# Design review: a minibinder against Q9ZU90

The target is the protein with UniProt accession Q9ZU90, and the sequence used may cover only one domain of it. Its site is a mostly helical surface, with nonpolar side chains, charged residues and several adjoining loops.

Target sequence: MKTELEEEEEEEWRSVHEVLLIVLPYLHSLFELLSMIRVSRSLRDAIRDETALWTKLVIEPPLSSRLTDDILSEFSSKSAGKLKTLILRQCLMVTNKGLRRVVDANPLITKIIVPGCSGLTPEGIMECVESLSKNNHKLETLHINGVNGFTKQHLSALYTYLSSEGTIDLEVCPKCDEVRMIPSCSRESCNQKQRKCRGCWLCIPRCAECAVCLVGSDTESQEAACGNDDVLCLECWLVLPKCRFCNKPYCTNHSSRRHEIAITDAASRPSFECEACYYRAGTNPYEVDYQI

Starting design, a helical minibinder of 100 residues: TDQERINDYMQEANELQDEGNYELAVLMFFLAIFISREHNDKTMVAQIYNRLATLFSQMGNHELALWWFRFALDLATELGDQETIQDVRDELERIKSQHE

Predicted structure:
């Protein structure tokens, strides 16, 4: 069966509205939608009026840092109760109340993906999942890494609300017996069935970028600019951009901490300064200078 | 082929942008993004992000343009794509000089 996209490619380009209806279901994030409303009033009005396109709501950095419970409710209301997938990455200002409000208004949600939303609690997550289950509805995906305080009892209860194929991104760590995220390791020697490196971030040293384990005599670790003794495998260290002064890279998750350096020499390559080097050299008239 | 369609969408988007038809240009860029994502061609996606940023700058929305440039930089950095990183930095510098 030919897709609508293929059929439109065989015809002359006609109207903005016709092409818009083809594009909107494939947009990746809320930021993409919001960008389109800034193009014209016509696009803004068309997007506002097309509620069926709001079955997926994805909010991630940079917008995630500005997302309050009220703003979340505002954006989720555009789905008119048809939201199926909710993805909130590092939305630190979202609380249990905000999540519950969205869940109560959207009984068809099958995927809740809220990594790094530290304003949420296990109890808040339990209440949302219980609310969804009231209509014989089964959650398919629950990603809650970064919410502190989950216990084995929480995990067991959560699985009673999921579909038989449903997934949770936390499990009992075989090393420390705590409920944690256990990263996958792509090393050839760490066969999935017999992984010697099966354990959480606290139990198994891992590359901050790709999560491969850094155990064994043949592995080297490289310092990252991220702090907290974060390390990288050699492969990731080699490809990540480095601070001009200390030669340490950020992992991708911390790349927003880079301070770009203006380049006036046309032959110079782009570079950045990490936070540690920046504050060592920088000044604030009310701060103590710790730099050389 | 899908690569030829990506190239056609990009060519059409550039022509529409030059004509000031920003509505259709943005949509053509997003059609190219969709195909590129289905083929896991993240290098192409980063390049299209840079094109979108340039389009928003041409429209006078410099705040939004800077965010799309940052998305292009972040993705190109994840890939280790120094050529795309340099392209984005060149565009940022060009836009700064126009604003002086």
């Amino acid at each position: 069966m030919k897709t609508e996209l293929e059929e439109e490619e065989e015809e002359e380009w006609r109207s903005v509205h016709e092409v818009l209806l083809i594009v909107l279901p494939y947009l990746h994030s809320l930021f993409e939608l919001l960008s389109m409303i800034r193009v014209s009033r016509s696009l803004r009005d068309a997007i506002r009026d097309e509620t069926a396109l709001w079955t997926k709501l994805v909010i991630e950095p940079p917008l995630s840092s500005r997302l309050t419970d009220d703003i979340l409710s505002e954006f989720s209301s555009k789905s008119a109760g048809k939201l199926k997938t909710l993805i909130l990455r590092q939305c630190l200002m979202v609380t249990n109340k905000g999540l519950r409000r969205v869940v109560d208004a959207n009984p068809l949600i099958t995927k809740i993906i809220v990594p790094g939303c530290s304003g949420l609690t296990p109890e808040g997550i339990m209440e949302c999942v219980e609310s969804l289950s009231k209509n014989n509805h089964k959650l398919e995906t629950l990603h809650i890494n970064g919410v502190n305080g989950f216990t084995k009892q929480h995990l067991s209860a959560l699985y009673t609300y999921l579909s038989s194929e449903g997934t949770i991104d936390l499990e009992v760590c075989p090393k420390c017996d705590e409920v944690r995220m256990i990263p996958s390791c792509s090393r050839e020697s760490c066969n999935q069935k017999q992984r010697k490196c099966r354990g959480c971030w606290l139990c198994i040293p891992r590359c901050a970028e790709c999560a491969v384990c850094l155990v064994g005599s043949d592995t080297e670790s490289q310092e990252a600019a991220c702090g907290n003794d974060d390390v990288l495998c050699l492969e990731c260290w080699l490809v990540l951009p480095k601070c001009r002064f200390c030669n340490k890279p950020y992992c991708t998750n911390h790349s927003s901490r880079r301070h770009e350096i203006a380049i006036t020499d046309a032959a110079s390559r782009p570079s950045f300064e990490c936070e540690a080097c920046y504050y060592r050299a920088g000044t604030n008239p009310y701060e103590v200078d710790y730099q050389i | 082929t899908d690569q030829e369609r990506i190239n056609d969408y990009m060519q059409e988007a550039n022509e529409l942008q030059d004509e000031g038809n920003y509505e259709l240009a943005v949509l053509m860029f997003f059609l190219a993004i969709f195909i590129s994502r289905e083929h896991n061609d993240k290098t192409m996606v980063a390049q299209i992000y840079n094109r979108l940023a340039t389009l928003f700058s041409q429209m006078g929305n410099h705040e939004l343009a800077l965010w799309w440039f940052r998305f292009a930089l972040d993705l190109a950095t994840e890939l280790g794509d120094q050529e795309t990183i340099q392209d984005v930095r060149d565009e940022l510098e060009r836009i700064k000089s126009q604003h002086e």

All structures here are modelled, and every verdict on binding is a prediction drawn from them, not a measurement. Each mutant is made from the best design so far and compared with it.

## Met44Leu and Phe69Tyr

When Met44Leu and Phe69Tyr are introduced, the predicted complex with the target is probably weaker. Binder positions 44, in helix 3, and 69, in helix 4, make no consistent contact with the target before or after the swaps.

Elsewhere, binder Arg37 gains a hydrogen bond to target His28, while binder Met28 and Phe71 lose contact with target Val19 and Pro62, respectively. These mixed, indirect changes offer no clear explanation. Neither swap is kept.

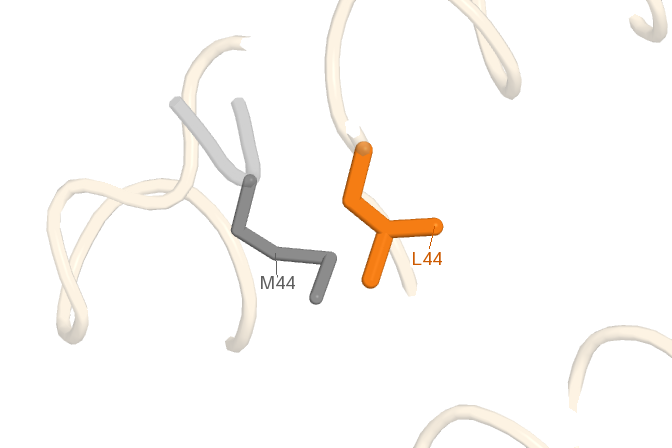
Binder Met44Leu, with the old side chain in gray and the new in orange; target residues, blue in close-ups, are too distant to appear here. In every panel, a dashed line is a polar contact in that particular model; the text follows the consensus of the predictions, so the two can differ.

## Glu23Gln

If Glu23Gln is introduced, the predicted verdict for binding is a large impairment. Binder Glu23, in helix 2, lies against target Val16, Ser40 and Leu43 and forms a hydrogen bond with that serine. With glutamine there, the binder can no longer be placed reliably on the target.

Glutamine is nearly the same size but replaces the charged carboxylate with a neutral amide. This suggests that the charge, or the carboxylate's strength as a hydrogen-bond acceptor, matters here. Glu23 stays.

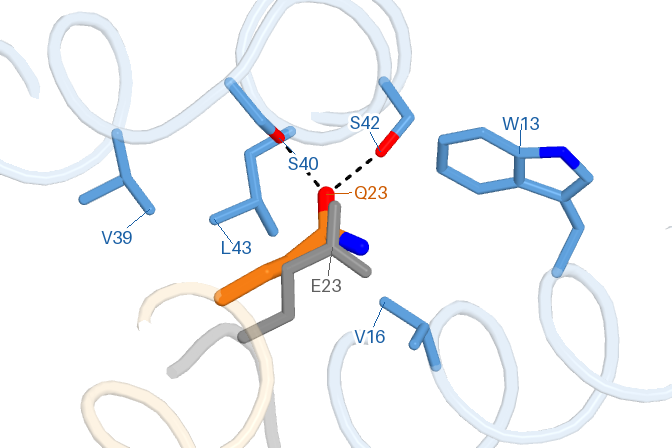
Binder Glu23Gln with target Trp13, Val16, Val39, Ser40, Ser42 and Leu43.

## Phe69Tyr

For Phe69Tyr alone, the predicted call is that it does little to binding. The original phenylalanine in helix 4 has no regular partner on the target, and the tyrosine only grazes target Ile292. Binder Glu12 and Glu15 also come near the like-charged target Glu11.

The added hydroxyl appears to find nothing useful to do. The probable loss in the earlier double mutant may therefore come from Met44Leu or from the pairing. The starting design remains the best so far.

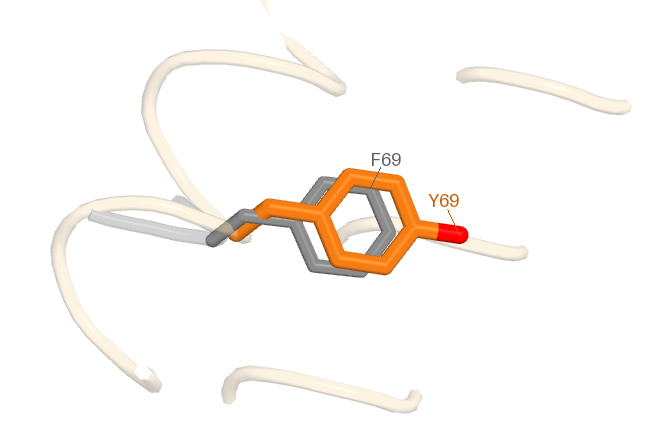
Binder Phe69Tyr, with no target residue near enough to be drawn.

## Asn61Glu

When Asn61Glu is applied, predicted binding should persist about unchanged. Binder Asn61 sits in the loop between helices 3 and 4 and only brushes target Arg38. The longer, negatively charged glutamate rests against that arginine and forms a salt bridge.

The binder also shifts, pairing its Arg70 with target Glu260 while its Met28 leaves target Val19. The new charge pairs bring no clear benefit, perhaps because they barely repay the cost of shedding water. This mutant is not adopted.

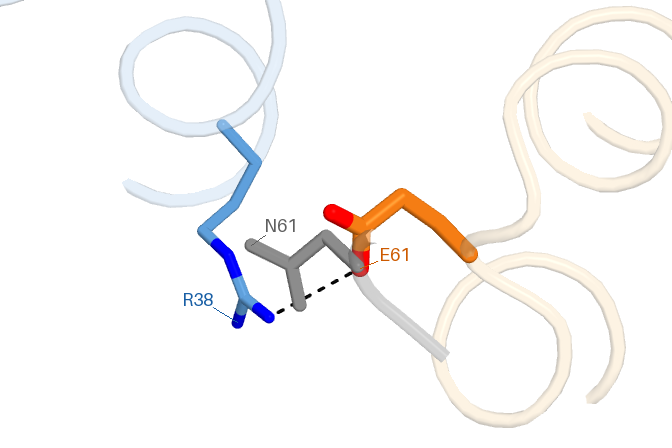
Binder Asn61Glu beside target Arg38.

## Asn61Glu and Trp67Tyr

Together, Asn61Glu and Trp67Tyr seem to help predicted binding. Binder Glu61 again forms a salt bridge with target Arg38. In helix 4, Tyr67 lies against target Phe31 and Pro62, just as the tryptophan does.

Since Asn61Glu alone is neutral, the gain appears to need Trp67Tyr, either by itself or with the salt bridge. The smaller ring may fit more comfortably, though its unchanged partners do not reveal why. Both swaps are carried forward in the new best design so far.

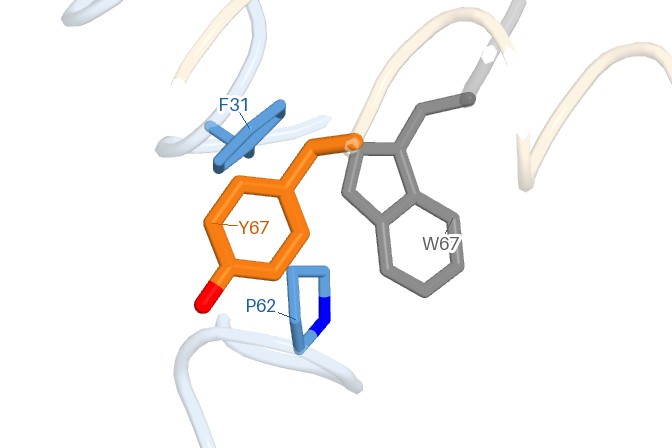
Binder Trp67Tyr with target Phe31 and Pro62.

## Leu64Phe

When Leu64Phe is introduced, the modelled complex is weaker. Binder Leu64, in helix 4, touches target Phe31, Ser35 and Arg38. Phenylalanine keeps these partners and also reaches target Leu34.

However, the binder shifts, and its Phe71, two turns along the same helix, loses contact with target Phe31 and Pro62. A plausible reading is that rings at both 64 and 71 cannot settle around target Phe31 together, so a local gain costs packing nearby. The mutant is set aside.

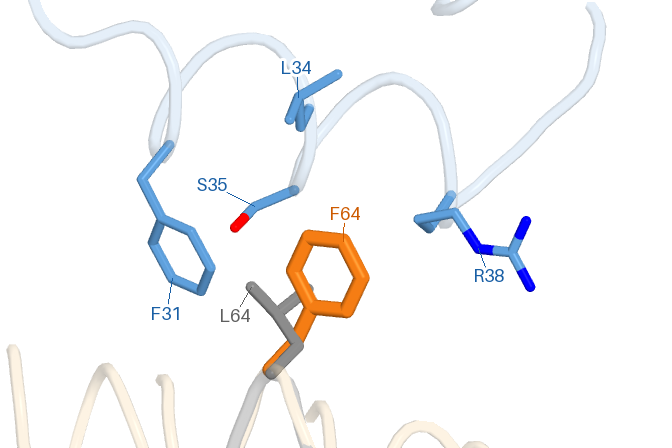
Binder Leu64Phe, with the old binder laid onto the new pose, beside target Phe31, Leu34, Ser35 and Arg38.

## Glu23Ser, Val26Leu and Leu27Trp

If Glu23Ser, Val26Leu and Leu27Trp are introduced, the expected result is a severe impairment of binding. All three sit in helix 2. Beforehand, binder Glu23 forms hydrogen bonds with target Ser40 and Ser42, binder Val26 meets target Val39, and binder Leu27 lies on target Val16, Val19 and Leu20. Afterwards, no trustworthy bound arrangement emerges.

Losing the carboxylate could be enough, given the Glu23Gln result, but the larger side chains might also crowd the target helices. Their effects cannot be separated, and none of the swaps is kept.

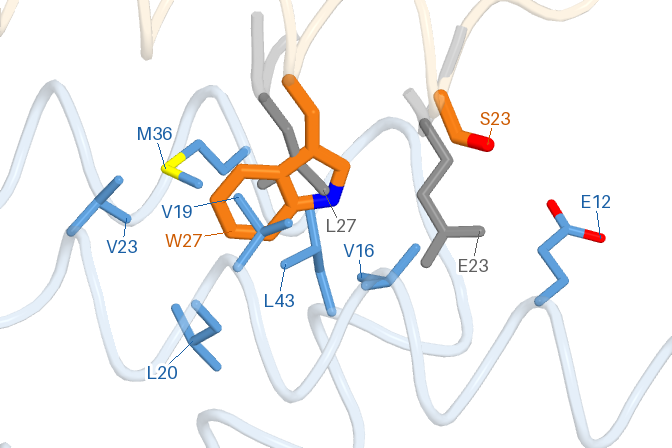
Binder Leu27Trp and Glu23Ser with target Glu12, Val16, Val19, Leu20, Val23, Met36 and Leu43.

## Ile33Leu, Leu64Phe and Phe71Leu

For Ile33Leu, Leu64Phe and Phe71Leu, the predicted call is enhanced binding. Binder position 33, in helix 2, stays out of the interface. Binder Phe64 again reaches target Leu34, but now Leu71 holds the contacts with target Phe31 and Pro62. Binder Glu63 gains a salt bridge to target Arg66, and binder Tyr67 gains a hydrogen bond to the same arginine.

The contrast with Leu64Phe alone suggests that a smaller side chain at 71 makes room for a larger one at 64, although Ile33Leu could contribute indirectly. All three swaps enter the best design so far.

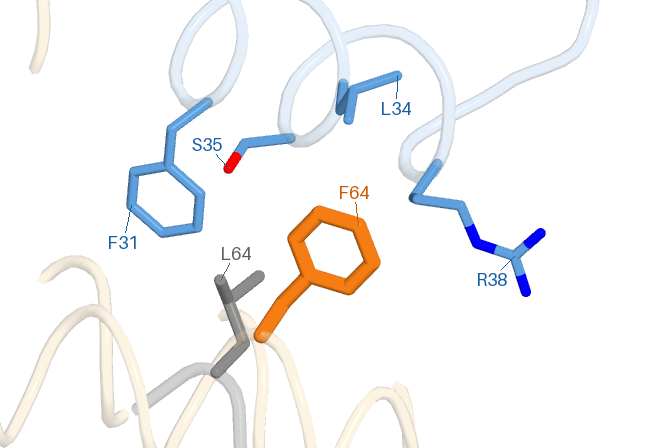
Binder Leu64Phe among target Phe31, Leu34, Ser35 and Arg38.

## Leu24Met

When Leu24Met is applied, the computed hold on the target should stay much the same. In helix 2, binder Leu24 touches target Val16 and Val19, whereas methionine touches target Ser15 and Val16.

Further away, binder Gln82 gains a hydrogen bond to target Ser271, while binder Phe34 loses contact with target Val23 and Leu27. The flexible, still nonpolar methionine seems to redistribute contacts without improving them. Leucine stays at 24.

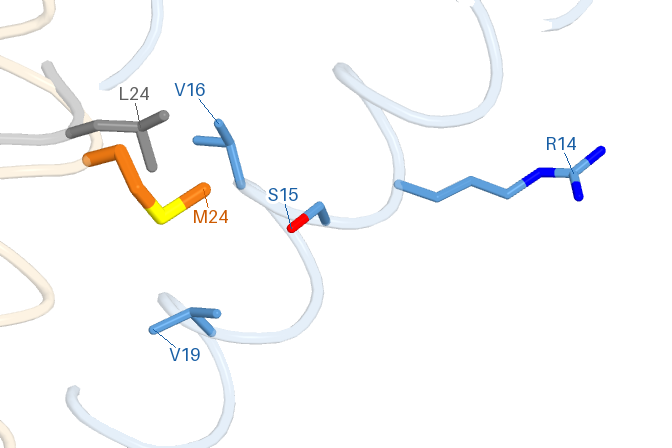
Binder Leu24Met with target Arg14, Ser15, Val16 and Val19.

## Leu24His and Leu27Ile

The pair Leu24His and Leu27Ile seems to hurt predicted binding slightly. Binder His24 trades the leucine's contacts with target Val16 and Val19 for target Trp13. Binder Ile27 keeps target Val16 and Leu20 but gives up Val19, Val23 and Met36.

Other binder residues gather around target Trp13, while binder Leu31 loses target Val19 and Val23. A polar ring and a side chain branched close to the backbone may together seat helix 2 less well on this nonpolar surface. Both swaps are dropped.

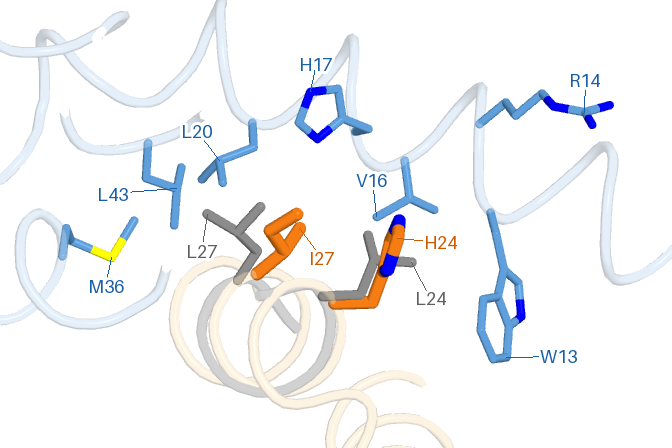
Binder Leu27Ile and Leu24His with target Trp13, Arg14, Val16, His17, Leu20, Met36 and Leu43.

## Met59Leu, Tyr67Trp and Ile85Phe

When Met59Leu, Tyr67Trp and Ile85Phe are introduced, the complex is predicted to be about as tight as before. Binder Leu59, in helix 3, preserves the contact with target Val39. Binder Trp67 loses the hydrogen bond to target Arg66 and the contact with Pro62, but reaches target Leu63 and Ile292. In helix 5, Phe85 meets target Pro270, where isoleucine has no lasting contact.

The binder shifts, and gains may offset losses. Tyrosine at 67 thus appears replaceable in this combination, but the best design so far is unchanged.

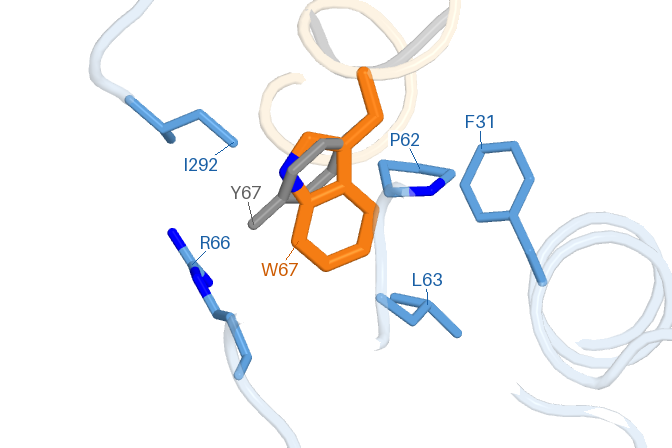
Binder Tyr67Trp, with the old binder laid onto the new pose, near target Phe31, Pro62, Leu63, Arg66 and Ile292.

## Arg5Glu

If Arg5Glu is introduced, the computed verdict for binding is essentially no change. Neither side chain at this helix 1 position engages the target, which probably explains why a charge reversal is tolerated. Some remote contacts come and go, including a lost hydrogen bond from binder Gln82 to target Glu260. The swap is not kept.

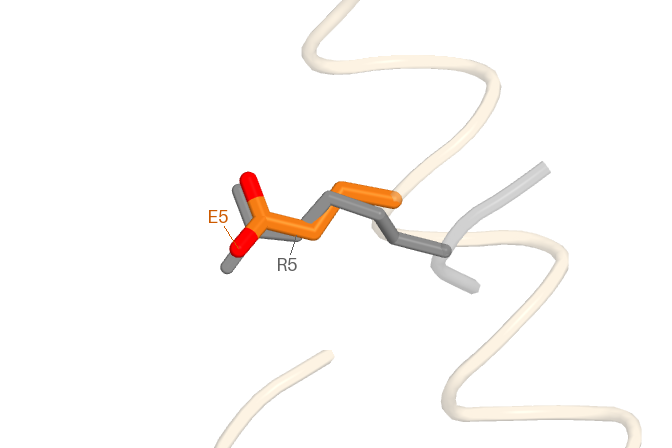
Binder Arg5Glu, with no target residue close enough to show.

## Arg70Gln

For Arg70Gln, the predicted call is slightly enhanced binding. Binder Arg70, in helix 4, leans on target Pro62, while the shorter, neutral glutamine has no persistent target contact. Nearby, binder Tyr67 moves its packing from target Arg66 to Leu63.

Removing a bulky positive group from the neighbourhood of target Arg66 might help, but the contacts do not establish a cause. The swap is carried forward.

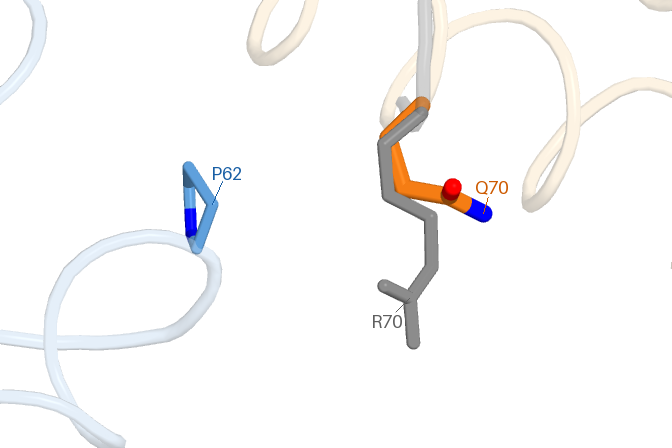
Binder Arg70Gln beside target Pro62.

## Leu27Asn

When Leu27Asn is applied, modelled binding should remain about the same. Binder Leu27 here touches target Val19, Leu20, Val23 and Met36, and asparagine retains only the valines.

A small polar residue would ordinarily suit this nonpolar patch poorly. A new salt bridge from binder Glu12 to target Arg14 may compensate, but the one from binder Glu63 to target Arg66 disappears, so the tolerance is not well explained. Leucine is retained.

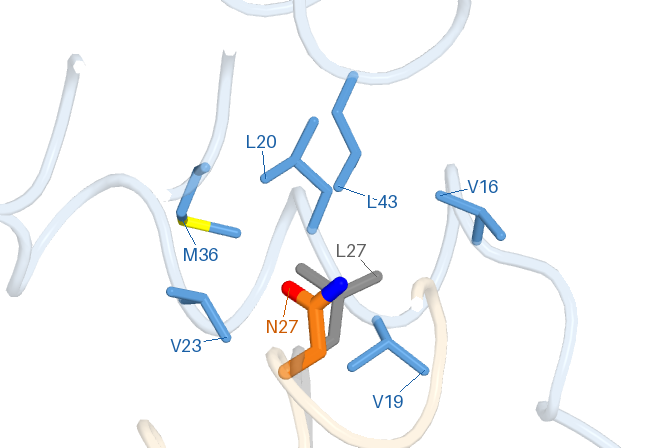
Binder Leu27Asn with target Val16, Val19, Leu20, Val23, Met36 and Leu43.

## The final design

The best design overall is the Arg70Gln mutant, which also carries Ile33Leu, Asn61Glu, Leu64Phe, Trp67Tyr and Phe71Leu. Its predicted binding is far better than that of the starting design, and its interface is modelled with confidence.

Final sequence: TDQERINDYMQEANELQDEGNYELAVLMFFLALFISREHNDKTMVAQIYNRLATLFSQMGEHEFALYWFQLALDLATELGDQETIQDVRDELERIKSQHE

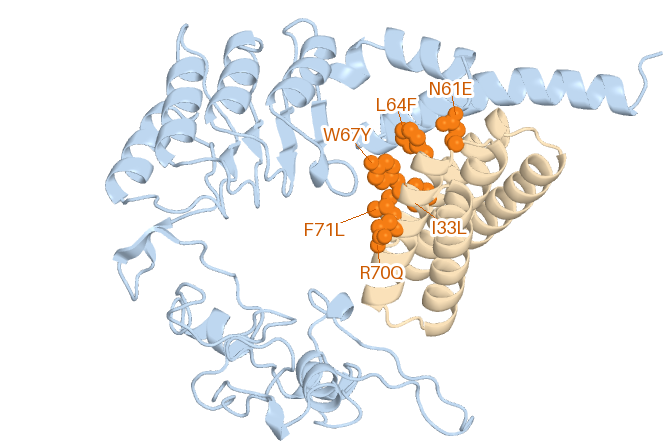
The whole final complex, with the target in pale blue, the binder in pale orange and side chains changed from the start as orange spheres.

## What this target wants from a binder

In binder helix 2, the predictions favor glutamate at 23, hydrogen-bonded to target Ser40. Both mutants lacking it fare far worse, even the conservative swap to glutamine. Beside it, nonpolar binder residues at 24, 26, 27, 30, 31 and 34 cover target Val16, Val19, Val23, Met36 and Val39. This face has some latitude, accepting methionine at 24 or asparagine at 27.

In helix 4, the predictions favor nonpolar and aromatic side chains of balanced size around target Phe31: binder Phe64, Tyr67, Trp68 and the smaller Leu71. Binder Glu61 and Glu63 pair with target Arg38 and Arg66, although the bridge at 61 brings no predicted gain alone. Glutamine is slightly preferred to arginine at 70.

The predictions argue against removing the binder's carboxylate at 23, combining His24 with Ile27, or enlarging 64 to phenylalanine without accompanying swaps. They favor choosing neighbouring side chains together, since a new contact at one position can cost another nearby.